# An antibody Fv against dynein light chain Tctex-type 1

The binder covers a helical surface of dynein light chain Tctex-type 1 from Digenea. Charged side chains make up much of this surface, interspersed with a few hydrophobic residues and with glycines that leave the helix backbone exposed. All structures and binding outcomes described here come from computation, and none has been measured in the laboratory.

Target sequence: MSTVTPKDHLAPTPAALKFNTEEVESIIKKNLQNVIGQSAYAHEKTPQWARGIIEGCLDRLVKLSKPFKYIVNCTIAQKNGGGLYNASSCYWDNTKDDTCTVNWENKTMHVIVTVFAAGI

Starting Fv: VH: QVQLVQSGAEVKKPGASVKLSCKASGYTFTDYDMHWVRQAPGQSLEWLGWIMPDFDTAQYSQKFQDRVTITRDTSARTSYMELSSLRSGDTAVYFCAREQWNPYSKYFDYWGKGTLVTVSS VL: DIQMTQSPDSLAVSLGERATINCKSSQSLVAKYLGGNSLAWYQQKPGQPPKVLIYWASNRVSGVPDRFSASGSGTDFTLTISSLQAADVAVYYCHQSRQYPYTFGQGTKVEIK

Folding the sequences together gives this model.
Amino acid sequence: MSTVTPKDHLAPTPAALKFNTEEVESIIKKNLQNVIGQSAYAHEKTPQWARGIIEGCLDRLVKLSKPFKYIVNCTIAQKNGGGLYNASSCYWDNTKDDTCTVNWENKTMHVIVTVFAAGI
Amino acid sequence: QVQLVQSGAEVKKPGASVKLSCKASGYTFTDYDMHWVRQAPGQSLEWLGWIMPDFDTAQYSQKFQDRVTITRDTSARTSYMELSSLRSGDTAVYFCAREQWNPYSKYFDYWGKGTLVTVSS
Amino acid sequence: DIQMTQSPDSLAVSLGERATINCKSSQSLVAKYLGGNSLAWYQQKPGQPPKVLIYWASNRVSGVPDRFSASGSGTDFTLTISSLQAADVAVYYCHQSRQYPYTFGQGTKVEIK
């Protein structure tokens, strides 16, 4: 649900401080490549991979020095013919808040990473 | 093979500025962070700041925040560090160092040879 | 800022003997959700840049001789050279990457006795 609030909220956020989807996508993809890369699916490693991806994304996002609080979700699924559906919804301020989802894969697994950025 | 080639030694007077360069080769420049670290004669290493070359986004040690600027030119695969309002305490060897984007492997795997900056009247 | 303190400041060890260097941080270096410690060890010889030996508190970098080992957790860390060689004469630094600013220990000079 989006709301437009009084005039004080109409002051534009400088472009350098706004959510940049291409930037966030690059951060997510590079972390996926660095943590998992071409590794074969191994169930015992999935907790380590998920933690690494989440913490790697958070580390990079915070370093952008933008006025957001972040939530990062990571789902790892083996390529075995099973279905996976992932969805989310947010009730927030569309003028300050944003989200980015990356669907990534290698030969043996799918990984879905979603970043939610809540404006401060 | 990875190489970080730094610019030559500098002699400066107090109050001047210096801009050092670090040219990278042997890897994809935008895949790794570039850090700048200095070492005063006989002293330990001191971190100045870093840049994400992909985004031209830099962060600095609070001690140097008002005097240091770290930039890059991706087409030249080169990072720059500029230090202004130089004082005698800024005499040091200035290194660039590469760090990868892996939260389990945070270390500087390749360093430049360093650039000596001498600040004297 | 996280302060890093090494001991001793210098160490003289006979060839073939064990050298032990300690590093203490003013705050925990545990990476909360990753379960490890954001600490690395560097070797620096005169006129050269530092060279990484150990990362994640205990992992030896590829190509580093196995006489180098390290351990520790939280705030207390140790680098060990099991059998000192002439090539190991250098200054050794611990380095935390837990938070900015990154900080280094003051260094430990290792010499042959």

Residues are numbered sequentially along each chain, without an antibody numbering scheme. Binder residues carry the label VH or VL, and all others belong to the target. The site spans two helical stretches, one from E23 to V35 and another from Q48 to L64. Each variant is built on the working design, the best one found so far, and is compared with it.

## The VH loops over the two helices

When VH Q59→D is modelled, it comes out ahead of the working design. The glutamine, in CDR-H2, only grazes target K63, and the aspartate makes no lasting contact, so direct contacts do not explain the gain. A negative charge near target K63 may offer some attraction at a distance. The mutation joins the working design.

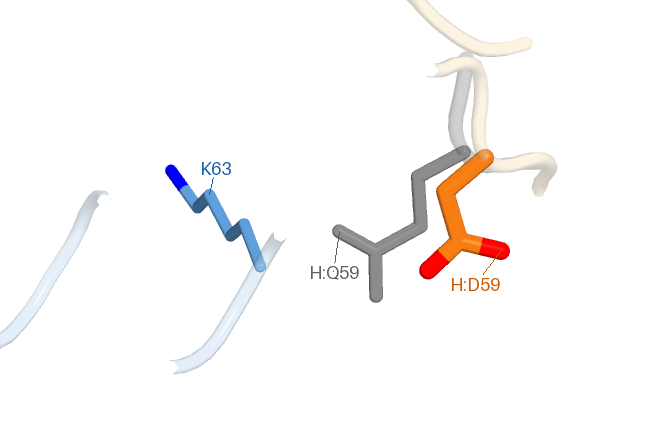
VH Q59→D beside target K63, with the old side chain in gray, the new one in orange and the target in blue. Throughout, dashed lines are the polar contacts of just the one model drawn; the text follows the consensus of the predictions, so the two can differ.

The variant combining VH F55→L and VL Y100→L has lower predicted affinity than the working design. In CDR-H2, the phenylalanine lies against target E23, S26, I27 and L64, whereas leucine reaches only E23 and I27. In CDR-L3, leucine still touches target K63 but cannot form the tyrosine's hydrogen bond. Nearby, VH D31 loses its salt bridge to target K30, and VH W101 trades target I27 and K30 for N34 and G56. Either mutation could be responsible, and neither is kept.

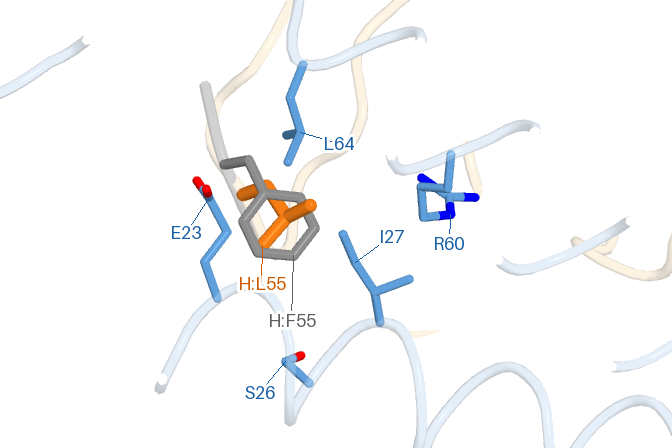
VH F55→L with target E23, S26, I27, R60 and L64.

VH D31→I appears to impair predicted binding. This CDR-H1 aspartate forms a salt bridge with target K30. Isoleucine rests against the same lysine but offers no countercharge, and a new contact between VH M52 and target L64 does not make up the difference. The position seems to need charge pairing more than nonpolar contact, so the aspartate stays.

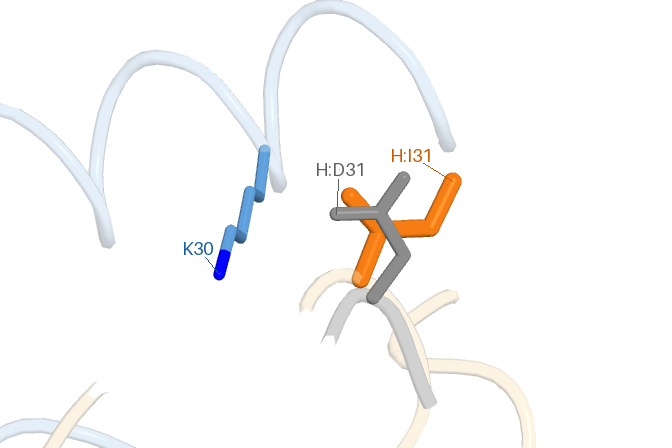
VH D31→I next to target K30.

Together, VH D33→N and VH W50→F are computed to be unfavorable. Asparagine is about the size of aspartate but neutral, and the salt bridge from CDR-H1 to target R60 dwindles to a glancing contact. In CDR-H2, phenylalanine meets target K63 as tryptophan does, though with a smaller ring. The lost charge pair is a plausible cause, but the two effects cannot be separated. Both mutations are dropped.

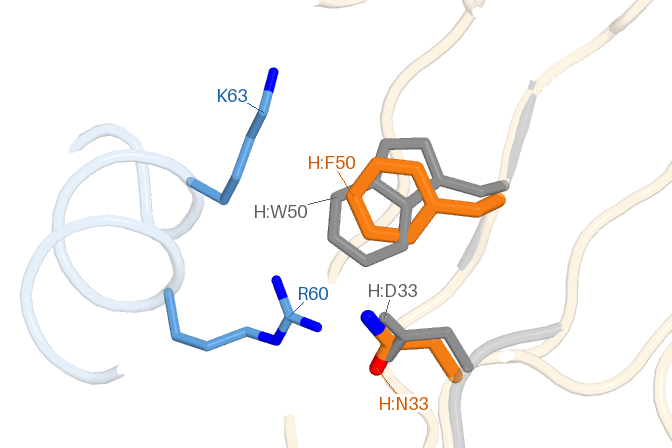
VH W50→F and VH D33→N with target R60 and K63.

## CDR-H3 and the loops that flank it

In this model, VH P103→Q with VL L34→F appears to leave the binder much worse at binding the target. The CDR-H3 proline sits over target G52 and G56, where the absence of side chains lets a compact ring approach the helix. Glutamine leaves that spot and merely brushes target E55. In CDR-L1, phenylalanine keeps the leucine's contact with target E55 but loses R51.

Neighboring residues are disturbed too: VH W101 parts from target I27, and VH N102 loses its hydrogen bond to the backbone of target N34. New salt bridges, from VH D33 to target K63 and VH D54 to target R60, do not rescue the variant. Proline may help set the shape of the loop, although the VL mutation could share the blame. The pair is discarded.

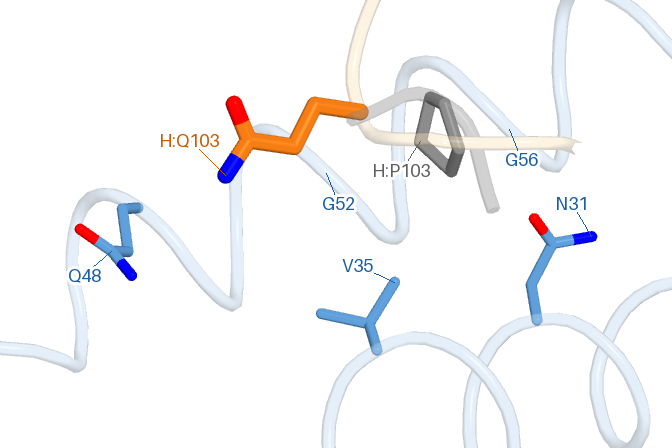
VH P103→Q with target N31, V35, Q48, G52 and G56.

For the VH F55→W variant, predicted affinity falls relative to the working design. Tryptophan retains the contacts with target E23, S26 and I27 but misses L64, as leucine did. Since the larger ring covers no additional residues, fit probably matters more here than bulk. Phenylalanine remains.

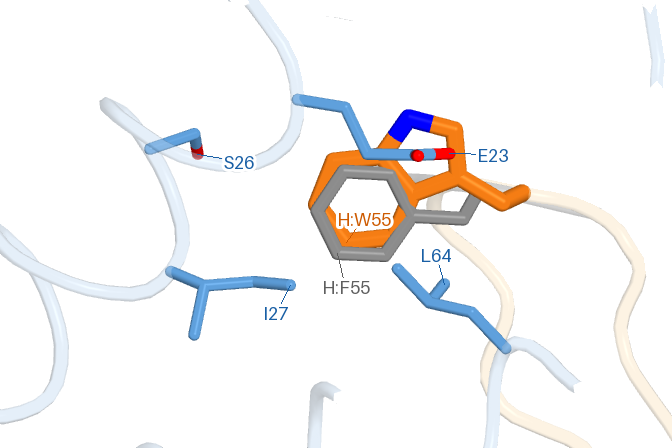
VH F55→W with target E23, S26, I27 and L64.

If VH N102→S is tested, it is expected to fall behind the working design. The asparagine in CDR-H3 hydrogen-bonds to the backbone of target N34, while serine makes no stable contact. Serine is also polar, but it is probably too short to span the gap. The mutation is not adopted.

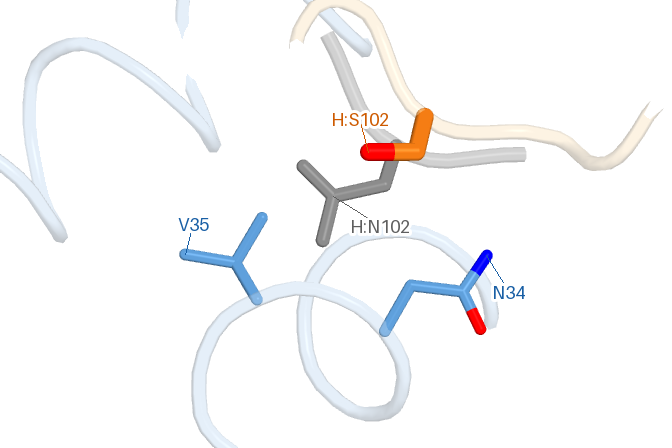
VH N102→S near target N34 and V35.

The VH F108→L variant has a computed affinity similar to that of the working design. The position belongs to CDR-H3, yet neither side chain engages the target, and the fold apparently tolerates the smaller hydrophobic residue. With nothing gained, the working design keeps phenylalanine.

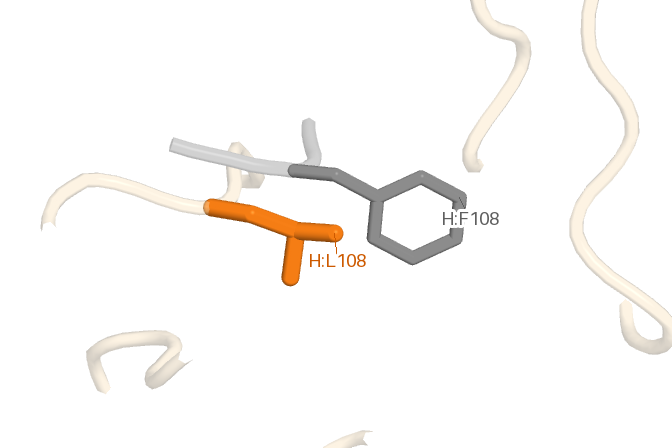
VH F108→L, with no target residue close enough to be drawn.

## CDR-H1, CDR-H2 and the VL edge

VH D54→E appears to improve predicted binding. In the working design, this CDR-H2 aspartate forms a salt bridge with target K30. Glutamate preserves it and also hydrogen-bonds to target S26, a contact the aspartate made in the starting model but no longer shows. The extra methylene may let the carboxylate serve both partners more easily. Although the salt bridge between VH K106 and target D59 disappears in this model, the mutation is carried forward.

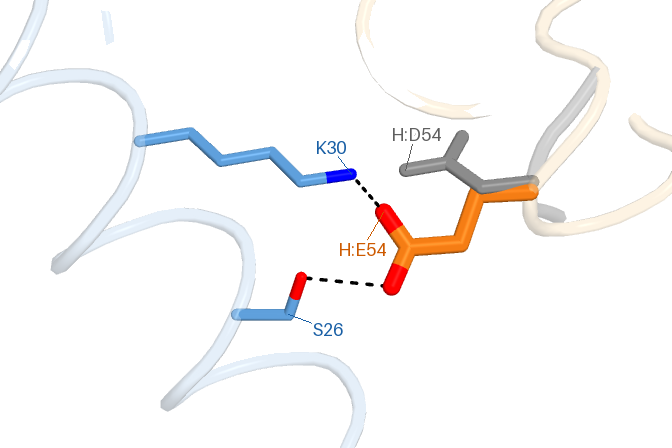
VH D54→E with target S26 and K30.

VL A31→T is computed to have essentially no effect. Neither alanine nor threonine at this CDR-L1 position makes a persistent contact with the target. Nearby VL Y33 picks up a contact with target R51, without evident benefit, and the alanine is retained.

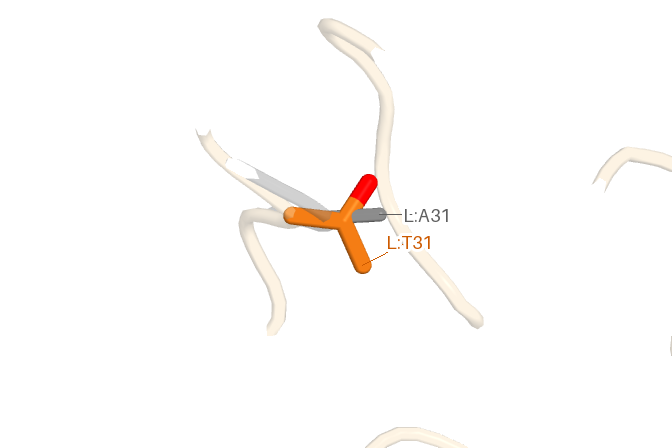
VL A31→T, with no target residue near enough to be shown.

In this model, VH D33→E with VH T57→S appears to leave the Fv better at binding the target. The aspartate pairs with target R60 alone, whereas the longer glutamate bridges to both R60 and K63, at the price of approaching the like charge of target D59. In CDR-H2, threonine scarcely meets target K63, while serine hydrogen-bonds to its backbone. The binder also settles into a somewhat different position. Both new interactions are plausible contributors, and neither is tested alone. The two mutations enter the working design.

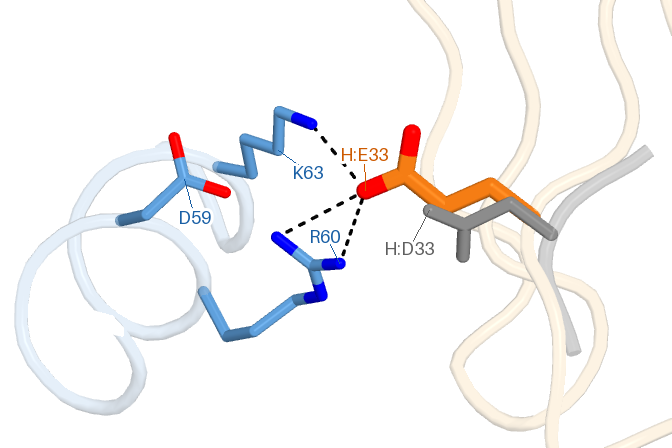
VH D33→E with target D59, R60 and K63.

For the VH M52→A variant, predicted affinity drops sharply. This CDR-H2 methionine lies against target R60 and K63, whose long side chains offer nonpolar surface beneath their charged tips. Alanine keeps only a faint contact with R60. The Fv moves on the target, and VH T30 and VH D31 both release target K30. New contacts, from VH F55 to target E22 and S26 and from VH S57 to target E23, do not compensate. Methionine seems to fill a space that helps seat the whole binder, and it stays.

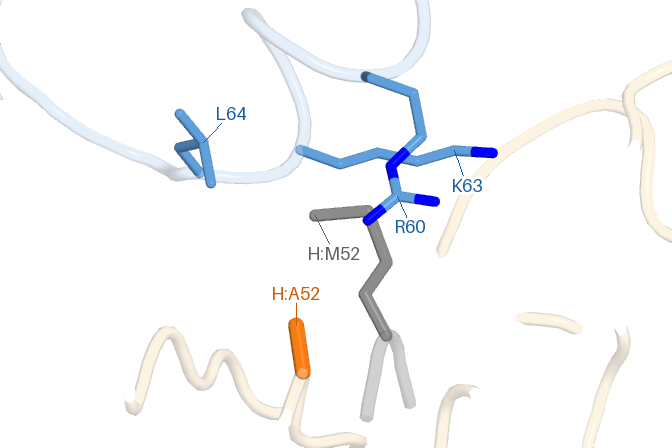
VH M52→A with target R60, K63 and L64.

If VH W50→Y and VL Y100→F are tested together, the variant is expected to trail the working design. The new VH tyrosine keeps the tryptophan's contact with target K63 and adds hydrogen bonds to the K63 backbone and to target S65. The VL phenylalanine also touches K63 but lacks the hydroxyl that bonded to it. Farther away, VH T30 and VH N102 lose their hydrogen bonds to target K30 and N34. Gains in one place can thus come with losses across the interface, though which mutation does the harm is unresolved. Neither is kept.

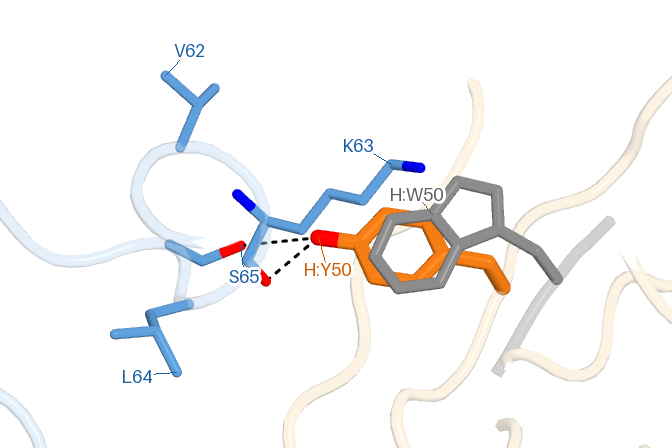
VH W50→Y with target V62, K63, L64 and S65.

## Around target N34, E55 and R60

The VH N102→F variant has lower modelled affinity than the working design. The ring cannot replace the asparagine's hydrogen bond to the backbone of target N34 and hardly touches that residue. VH P103 also loses its contact with target G56, VH Y104 its packing against target Q48, and VH T30 its bond to target K30. Taken with the serine result, this suggests a need for a hydrogen-bonding group of the right reach. Asparagine is retained.

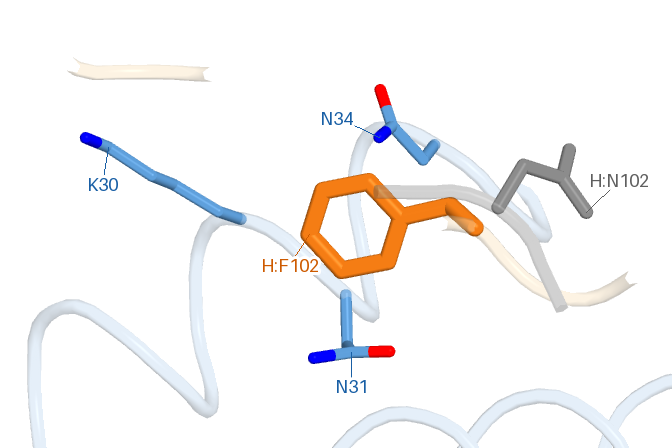
VH N102→F with target K30, N31 and N34.

VL Y33→S appears to have little effect on predicted binding. The CDR-L1 tyrosine leans against target E55. Serine maintains contact, hydrogen-bonds to E55 and forms another hydrogen bond to target R51 through its own backbone. These polar interactions may simply offset the loss of the ring. The working design is unchanged.

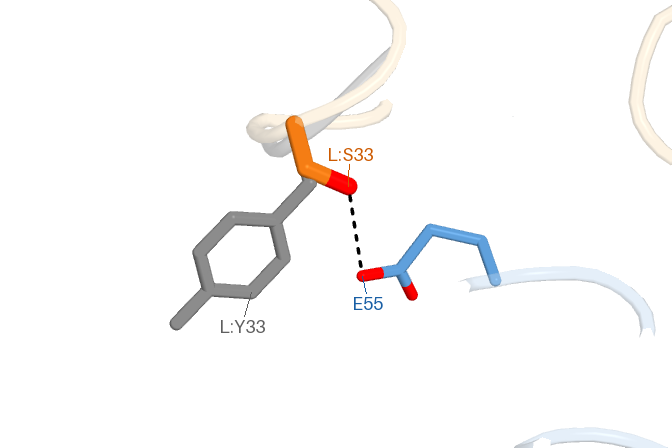
VL Y33→S beside target E55.

The combination of VH P103→M and VH K106→T is computed to be strongly unfavorable. Methionine abandons the proline's seat over target G52 and G56 and lies against N34 and V35 instead. The CDR-H3 lysine, which again pairs with target D59 in the working design despite the nearby positive charge of R60, gives way to a threonine with no sustained contact. The Fv is displaced, and VH T30 and VH D31 lose target K30. Either a reshaped loop or the missing salt bridge could be at fault, and both mutations are rejected.

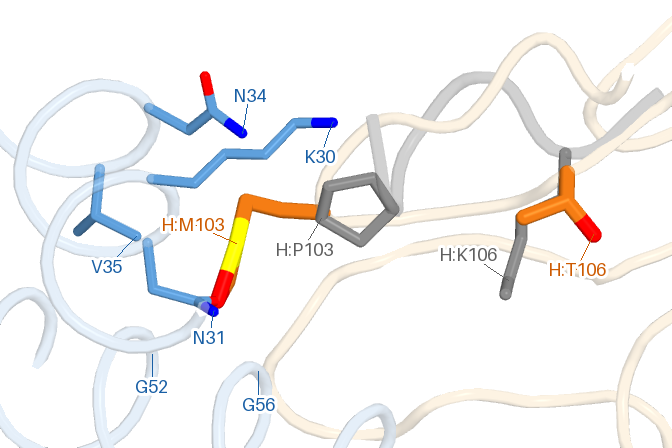
VH P103→M and VH K106→T, with the old binder laid onto the new pose, shown with target K30, N31, N34, V35, G52 and G56.

In this model, VH M52→D appears to leave the binder far worse at binding the target. An acid might seem a natural partner for target R60 and K63, but aspartate holds neither, while methionine packs against both. The binding position changes, and the salt bridges from VH D31 to target K30 and from VH E33 to target K63 break. As with alanine, the likely problem is the loss of a long nonpolar side chain. Methionine is kept.

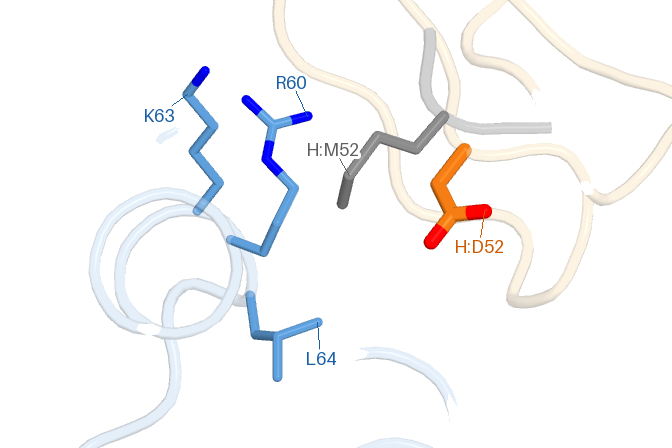
VH M52→D with target R60, K63 and L64.

## The assembled interface

The best design overall carries VH D33→E, D54→E, T57→S and Q59→D, with VL unchanged. It is predicted to bind far better than the starting Fv, and its interface is modelled with confidence.

Final Fv: VH: QVQLVQSGAEVKKPGASVKLSCKASGYTFTDYEMHWVRQAPGQSLEWLGWIMPEFDSADYSQKFQDRVTITRDTSARTSYMELSSLRSGDTAVYFCAREQWNPYSKYFDYWGKGTLVTVSS VL: DIQMTQSPDSLAVSLGERATINCKSSQSLVAKYLGGNSLAWYQQKPGQPPKVLIYWASNRVSGVPDRFSASGSGTDFTLTISSLQAADVAVYYCHQSRQYPYTFGQGTKVEIK

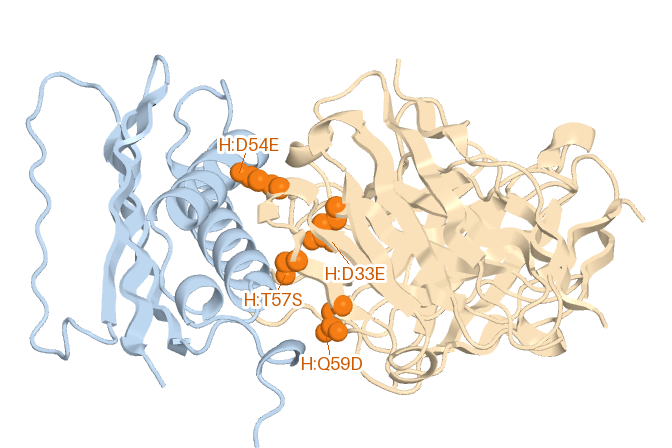
The whole final complex, with the target in pale blue, the binder in pale orange and the side chains that differ from the start as orange spheres.

## What the target asks of a binder

The predictions favor acidic side chains facing target K30, R60 and K63. Aspartate at VH 31 and glutamate at VH 54 pair with K30, while glutamate at VH 33 reaches R60 and K63. That last choice is supported jointly with serine at VH 57, which bonds to the K63 backbone. Aspartate at VH 59 is also favored, without a direct contact.

Among these charges, the models prefer well-fitted nonpolar residues: methionine at VH 52 against target R60 and K63, and phenylalanine at VH 55 against target I27 and L64. In CDR-H3, they favor asparagine at VH 102 for the backbone of target N34. VH W101 and VH Y104 also make extensive contact, but are never varied.

Paired mutations give less certain support for keeping VH P103 over the target's glycines, VH K106 opposite target D59, VL L34 by target R51, and VH W50 and VL Y100 around target K63. VH 108, VL 31 and VL 33 tolerate the substitutions tried.

The predictions argue against removing the acids, shortening VH M52 even to introduce a complementary charge, resizing VH F55 or giving up the hydrogen bond of VH N102. They give little reason to value an added contact when it comes at the expense of those that seat the Fv across both helices.